Recognition of a Nostocales recombinase by a helical minibinder

A surface that mixes hydrocarbon with charge poses a double problem. Its nonpolar side chains must be covered closely enough to exclude water, while any polar group buried alongside them needs a new partner. The site considered here, on a tyrosine-type recombinase/integrase from Nostocales, is such a surface: a largely helical patch of leucine, isoleucine and methionine, accompanied by arginine, aspartate and tyrosine.

Target sequence: MLTVIIHALLLMFRHGLRVGEAVGAKCGLRWDALMWAERQIFITREKGSDSGVHPLRDDELVLLKELREMLPDSKYIFVSERGEVMSTDAVRKLLGRLAAQAGLDIKVHCHMMRHACGYYLVNQGYNTREIQDFLGHRDIKHTEKYTKLNARRFLNFDWGDL

Starting binder, 69 residues: DKEKLFKEFAKFIKERVKSGNPSAFKEIKEKFNELYKKYKNEDDPELKKELFLLQLLYGLAMQYFLKKQ

Co-folded model of the target and the binder:
């Protein structure tokens, strides 16, 4: 179970998922959303956000193959050893323990990994509009908040040669 | 040893958080980039899982330091 929850957390981080968009019966990740040949997965978003297709990297596909071989048959990717959809509480609990191991006094909430994803992508210098589309934000203001830590975005402003 | 890279980075973050130095996040960012660049092309499946955990810890650290502002 610990390995399965870690895989869920990693996909949540890399794809900017709310907890309920990774696990749980309504919007949790499903095997039929995974397009192996295309190296893509369809992300079903909760209310207020736009669903969309994300690419999968090689290492993510390896981990997903491991899960498929290890876990009971189910329409959901993240299930218990009994084949039941993984609970959101199990995910939040492990996330809190990881933060505590690094001495990070942060409040665990359902958007935590989505916020972490947004901050990571902005800090890597990716375009805010692309990040908005990736996270399914309907309003650019939701994505703009991640730019606080990235003054480097202004370094490319060109004032012309004198 | 299992989880060696995760434990190393978690300890590094913890020490910088405890120190309270204004450069703490910059050092954490530089350490993450160093570790990720060094190991990102390795084929070892266990090491790849550790790299995922490093990204996760880094994301959590970003949230922590953003809220301190």

The binder's third helix supplies most of the interface. Its first helix rests against the target from Leu98 to Leu104, and its second reaches target Tyr120 and Asn123. Each candidate is made from, and compared with, the best design so far, called the parent sequence. All structures and changes in binding described here are computed, not measured.

Candidate 1. The Gln55Ile + Tyr58Glu variant is predicted to bind far less tightly than the parent sequence. In the parent's third helix, Gln55 lies against target Phe13 and hydrogen-bonds to target Arg14, while Tyr58 meets target Tyr120 and hydrogen-bonds to target Asn123. An isoleucine side chain cannot form hydrogen bonds, and glutamate offers no aromatic face. Either loss could matter, but the variant yields no reliable model of the complex. The parent is retained.

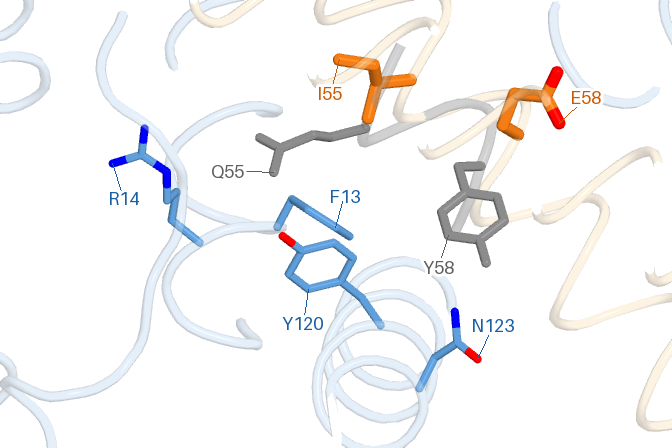
Gln55Ile + Tyr58Glu, with old side chains in gray, new ones in orange, and target Phe13, Arg14, Tyr120 and Asn123 in blue. The close-ups each come from a single predicted structure, whose polar contacts are dashed; the description keeps to bonds found in a majority of the models.

Candidate 2. Against the parent sequence, Phe52Glu + Leu60Phe is predicted to be much the weaker binder. Binder Phe52 covers target Leu10, Arg14, Asp59 and Leu63. Glutamate keeps Leu10 and forms a salt bridge with Arg14, but gives up Leu63 and brings its negative charge close to Asp59. Farther along the third helix, phenylalanine at 60 keeps target Ala99, Ile106, Met112 and Met113 but loses Leu95. Repulsion and poorer packing may together outweigh the new ion pair, and neither substitution is kept.

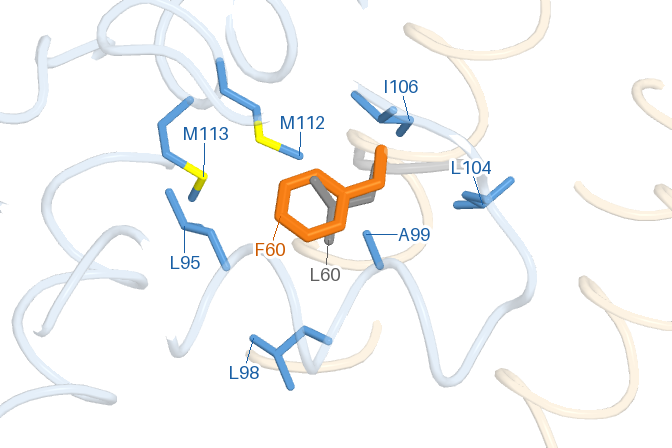
Leu60Phe among target Leu95, Ala99, Ile106, Met112 and Met113.

Candidate 3. Predicted binding after Leu56Ile + Tyr58Arg is stronger. Binder Leu56 touches target Leu9, Phe13 and Met113, whereas isoleucine, branched nearer the backbone, settles against Leu9 and Leu10. Binder Arg58 still lies along target Tyr120 and now hydrogen-bonds to it, replacing the tyrosine's bond to target Asn123. Arginine may suit this place because it combines a long packing surface with a hydrogen-bonding tip. Elsewhere, binder Lys49 gains a hydrogen bond to target Thr3 and binder Phe52 reaches target His7, although some packing is lost, including that of binder Phe32 on Tyr120. Both substitutions enter the parent sequence, their separate contributions unknown.

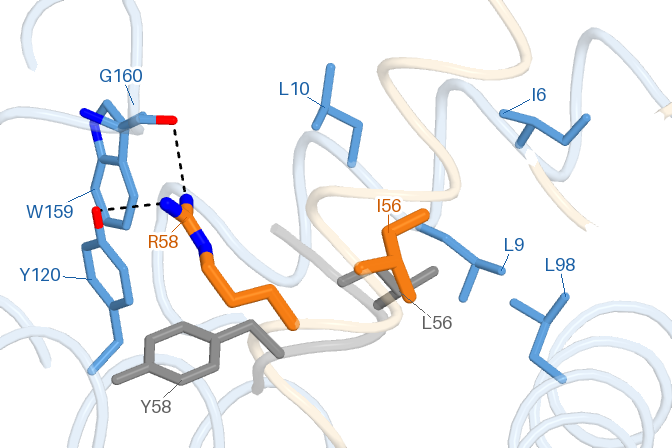
Leu56Ile + Tyr58Arg with target Ile6, Leu9, Leu10, Leu98 and Tyr120.

Candidate 4. The binder bearing Ala10Ile + Gln55Glu is predicted to hold the target better than the parent sequence does. At binder position 55, a neutral hydrogen bond to target Arg14 becomes a salt bridge, and the side chain touches target Phe13 as well as Leu10. In the first helix, the larger Ile10 extends its contact from target Ala102 to Gln101, though the backbone hydrogen bond between binder Lys14 and Ala102 is lost. Complementary charge with little change of shape is a plausible benefit, as is the added packing. Both substitutions are carried forward.

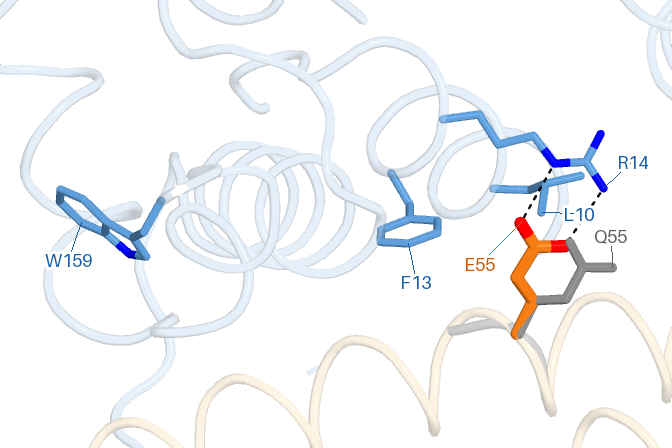
Gln55Glu beside target Leu10, Phe13 and Arg14.

Candidate 5. For Ile13Val + Leu57Arg, binding is expected to be far weaker than that of the parent sequence. Binder Ile13, in the first helix, rests on target Ala102 and Leu104, but the shorter valine makes no lasting contact. Binder Arg57 preserves the leucine's contact with target Leu98 and adds a hydrogen bond to target Gln101, while binder Phe6 loses both of those partners. The arginine may be displacing first-helix packing that valine has already loosened. The parent stands.

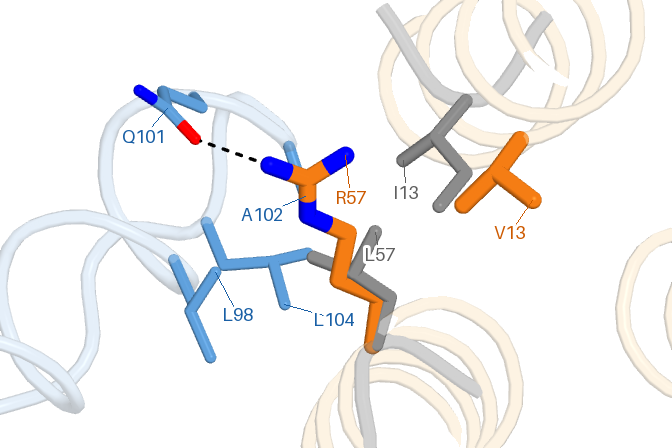
Ile13Val + Leu57Arg near target Leu98, Gln101, Ala102 and Leu104.

Candidate 6. With Phe6Asp + Leu60Trp, the binder is predicted to engage the target much less readily. Aspartate at binder position 6 abandons the ring's contacts with target Leu98 and Gln101. Tryptophan at 60 keeps target Leu95, Met112 and Met113 and trades Ile106 for Leu98 and Ala99. Meanwhile binder Leu53 leaves target Ile6 and binder Leu57 leaves target Leu98, suggesting that the bulky indole is accommodated at its neighbors' expense. The pair is discarded.

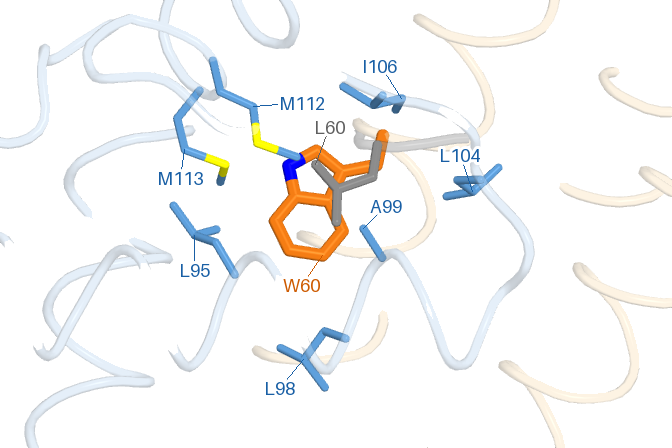
Leu60Trp among target Leu95, Leu98, Ala99, Ile106, Met112 and Met113.

Candidate 7. The Leu53Ile + Glu55Met variant is computed to bind far less tightly than the parent sequence, which is retained. Binder Leu53 ordinarily spans target Ile6 and Leu98, and moving its branch point may spoil that fit. Methionine at 55 could in principle cover target Leu10 and Phe13, but has no charge to offer target Arg14. These remain inferences from the parent, since the variant cannot be placed on the target with confidence.

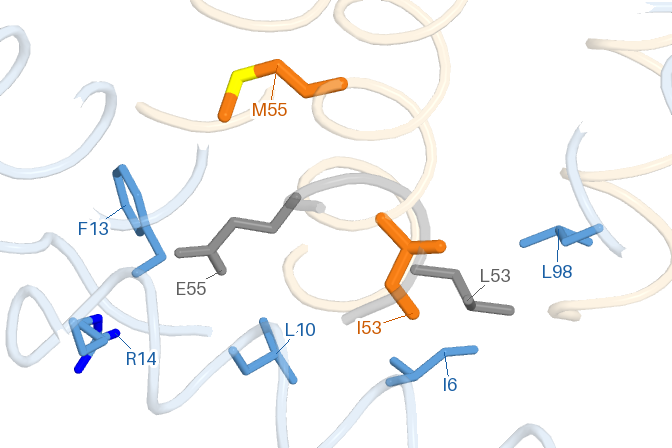
Leu53Ile + Glu55Met with target Ile6, Leu10, Phe13, Arg14 and Leu98.

Candidate 8. Relative to the parent sequence, Glu55Val + Met62Phe is modelled as a far weaker binder. Valine at 55 only grazes target Leu10, forfeiting Phe13 and the salt bridge to Arg14. Later in the third helix, flexible Met62 lies across target Tyr119, Tyr120 and Asn123; the rigid phenyl ring meets Ala116 and Tyr119 instead. Binder Lys49 also releases target Thr3. Losses at both substituted positions probably contribute, and neither change is adopted.

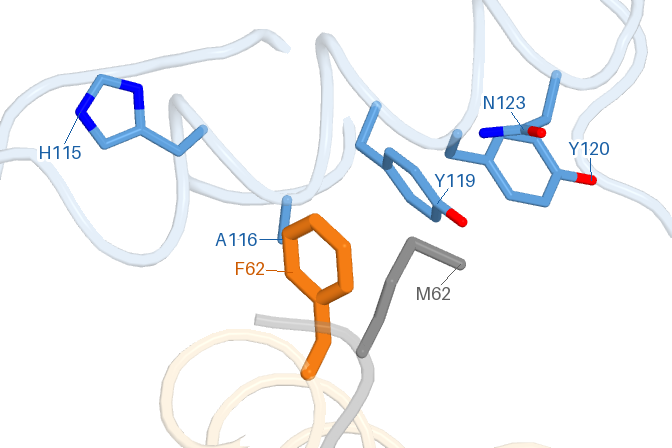
Met62Phe beside target Ala116, Tyr119, Tyr120 and Asn123.

Candidate 9. Computed binding after Lys49Tyr + Ile56Lys is much weaker. In the parent, binder Lys49 hydrogen-bonds to target Thr3, and binder Ile56 sits against target Leu9 and Leu10. Tyrosine changes the reach and charge of the first contact, while lysine would bring a charge among leucines that cannot replace its water shell. The latter is a plausible cost, although no dependable bound structure emerges to confirm it. The parent sequence is unchanged.

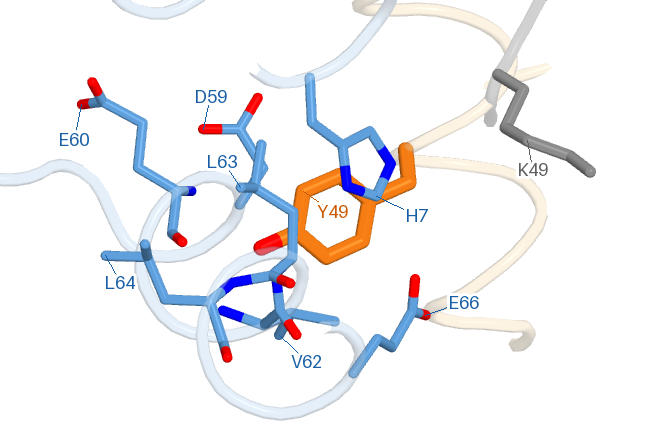
Lys49Tyr, laid onto the earlier design's pose, near target His7, Asp59, Leu63 and Glu66.

Candidate 10. The binder bearing Glu27Lys + Phe52Tyr is predicted to hold the target about as well as the parent sequence. Binder position 27, in the second helix, makes no persistent target contact with either charge. Tyrosine at 52 reproduces the phenylalanine's packing against target His7, Leu10 and Leu63, so the ring appears to do the work while the hydroxyl is tolerated. With no clear gain, the parent is kept.

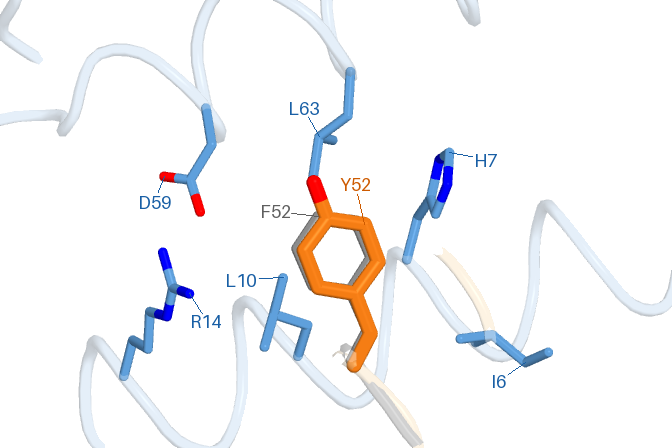
Phe52Tyr with target His7, Leu10, Arg14, Asp59 and Leu63.

Candidate 11. For Lys14Leu + Phe52Trp, the expectation is weaker binding than the parent sequence gives. Binder Lys14 touches target Gln101 and Ala102, and leucine retains only Ala102. Tryptophan at 52 meets the same target His7, Leu10 and Leu63 as phenylalanine, while binder Leu60 slips from target Met113. These modest changes do not clearly explain the decline. Neither substitution is kept.

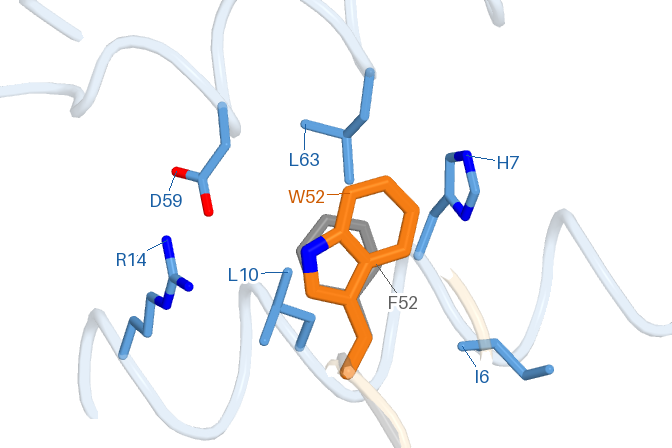
Phe52Trp with target Ile6, His7, Leu10 and Leu63.

Candidate 12. Given Gly59Phe + Ala61Tyr, the binder is predicted to associate far less readily, and the parent sequence stands. In the third helix, Gly59 just brushes target Phe13 and Ala116, and Ala61 makes marginal contact with target Leu104. Light contact need not mean spare room, because small residues often permit helices to approach closely. The aromatic rings may obstruct that approach, though there is no trustworthy model of the variant complex.

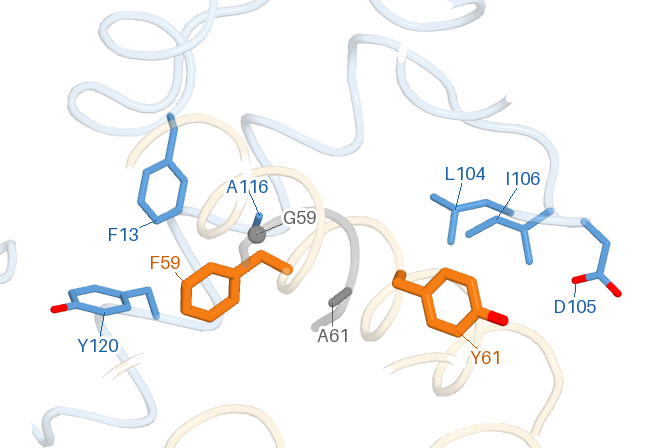
Gly59Phe + Ala61Tyr near target Phe13, Leu104, Ala116 and Tyr120.

Candidate 13. The Leu53Phe + Glu55Arg variant is predicted to bind much less tightly than the parent sequence. Phenylalanine at binder position 53 retains target Ile6 and Leu98. Arginine at 55 keeps target Phe13 but loses Leu10 and the salt bridge to Arg14, whose charge it now shares. Nearby, binder Lys49 parts from target Thr3, and binder Phe52 shifts from target His7 toward Ile6 and Leu9. Charge reversal is a likely cause, although the new ring may also drive the rearrangement. Both substitutions are dropped.

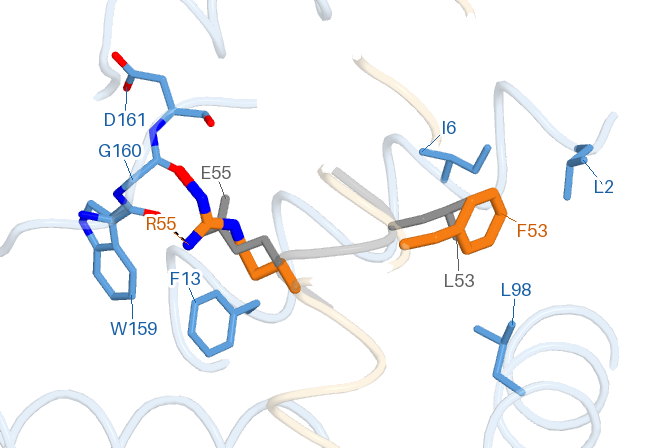
Leu53Phe + Glu55Arg with target Ile6, Phe13, Leu98 and Trp159.

Candidate 14. Beside the parent sequence, Phe6Val + Leu66Ala is predicted to be about an equally good binder. Valine at binder position 6 no longer reaches target Leu98 and Gln101, while alanine at 66, near the end of the third helix, still touches target Tyr119. Binder Arg58 regains a hydrogen bond to target Tyr120 that is absent from the current parent's model, and binder Leu60 picks up target Ala99. Either the larger side chains contribute little or these gains offset their removal. The parent is retained.

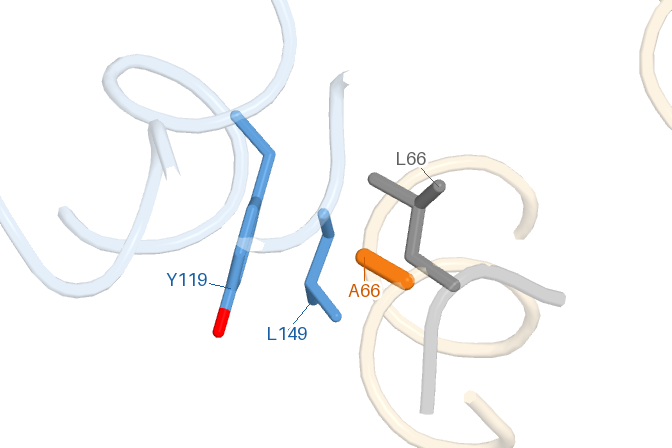
Leu66Ala beside target Tyr119 and Leu149.

Candidate 15. Modelled binding after Phe52Trp + Ile56Tyr is far weaker. Binder Phe52 and Ile56 lie a helical turn apart and share target Leu10, with Phe52 also meeting target His7 and Leu63, and Ile56 target Leu9. Enlarging both may overcrowd this surface, but the variant's contacts cannot be assigned reliably. The pair is not carried forward.

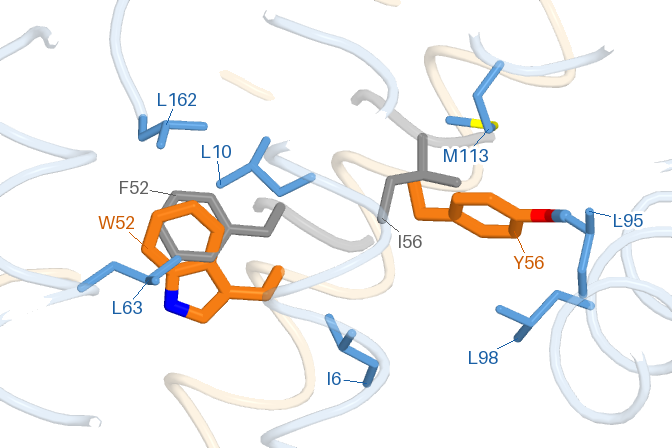
Phe52Trp + Ile56Tyr among target Ile6, Leu10, Leu63, Leu95 and Met113.

Candidate 16. The binder bearing Phe52Trp + Glu55Gln is expected to hold the target less well than the parent sequence. Tryptophan at 52 keeps target Leu10 and Leu63 but loses His7. Glutamine, restored at 55, only skims target Leu10, Phe13 and Arg14 and forms no salt bridge. Binder Lys49 also loses its hydrogen bond to target Thr3. The result fits a preference for negative charge at 55, though tryptophan also figures in the decline of candidate 11. The parent stands.

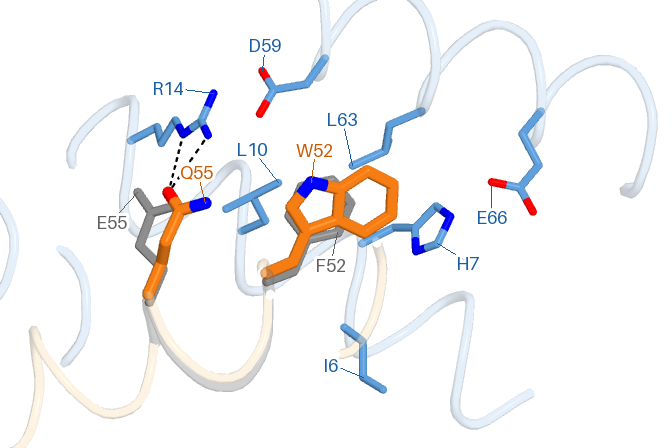
Phe52Trp + Glu55Gln with target His7, Leu10, Arg14 and Leu63.

Candidate 17. For Ile56Leu + Leu60Ala, binding is expected to fall far below that of the parent sequence, which is kept. Binder position 56, against target Leu9 and Leu10, merely returns to its starting residue. Alanine at 60, however, removes most of the side chain that reaches target Leu95, Ile106, Met112 and Met113. An unfilled hydrophobic pocket is therefore the likelier explanation, although no convincing bound arrangement is found.

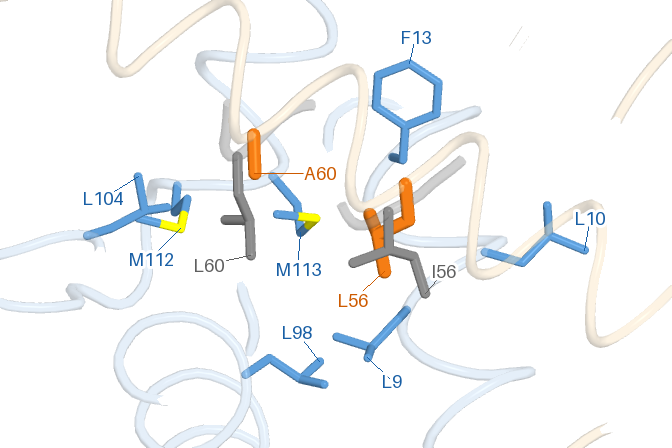
Ile56Leu + Leu60Ala near target Leu9, Leu10, Met112 and Met113.

Candidate 18. With Ile56Ser + Tyr64Arg, the binder is predicted to engage the target about as readily as before. Serine at 56 reduces the packing on target Leu9 and Leu10 to a light touch. Arginine at 64, late in the third helix, preserves the tyrosine's contacts with target loop residues Leu104 and Ile106 and turns contact with Asp105 into a salt bridge. The ion pair may compensate for lost hydrophobic surface, or both effects may be small. The parent sequence remains in place.

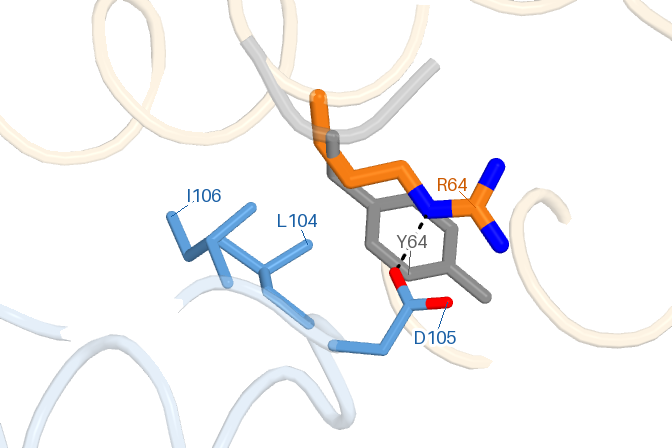
Tyr64Arg against target Leu104, Asp105 and Ile106.

Candidate 19. The Ile13Lys + Leu60Phe variant is computed to bind far less tightly than the parent sequence. Lysine introduces charge where binder Ile13 covers nonpolar target Ala102 and Leu104. Phenylalanine puts a flat ring where binder Leu60 fits among target Leu95, Ile106, Met112 and Met113. Both are plausible mismatches, but the variant's position on the target is too uncertain to distinguish them. Neither is adopted.

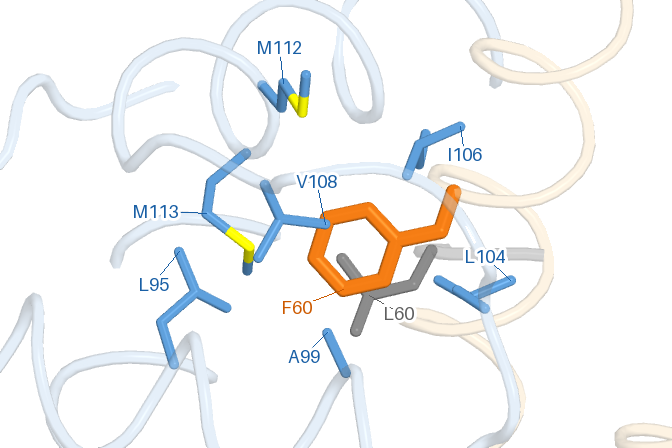
Leu60Phe among target Leu95, Leu104, Ile106, Met112 and Met113.

The best design overall is candidate 4, which carries Ala10Ile + Gln55Glu + Leu56Ile + Tyr58Arg. It is predicted to bind better than the starting design, and its interface is modelled with confidence.

Final sequence: DKEKLFKEFIKFIKERVKSGNPSAFKEIKEKFNELYKKYKNEDDPELKKELFLLEILRGLAMQYFLKKQ

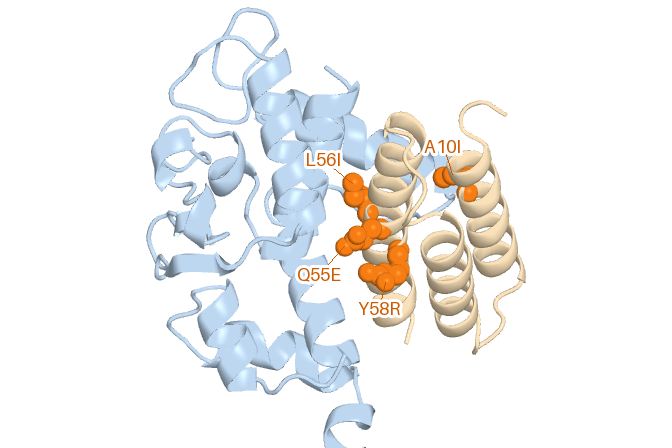
The final complex, with the target in pale blue, the binder in pale orange, and the side chains that differ from the start as orange spheres.

The predictions favor a third helix that presents closely fitted nonpolar side chains, with charge placed where the target can answer it. Because every candidate changes two residues, preferences at single positions are inferences. Leucine is favored at binder position 60, facing target Leu95, Ile106, Met112 and Met113; every candidate with alanine, phenylalanine or tryptophan there fares far worse. Glutamate is favored at 55, opposite target Arg14, and every candidate that replaces it loses ground. Position 52 suits phenylalanine or tyrosine, against target His7, Leu10 and Leu63.

Around these, the favored binder has Ile56 on target Leu9 and Leu10, Leu53 and Leu57 on target Leu98, and the long, flexible Arg58 and Met62 along target Tyr120. Its first helix lays Ile10 and Ile13 over target Ala102. There is some latitude, at least in the pairings tried, for smaller residues at binder positions 6 and 66, and for serine at 56 with arginine at 64. The predictions argue against positive charge at binder positions 13, 55, 56 and 57, glutamate or tryptophan at 52, and aromatic bulk at 56, 59, 61 and 62.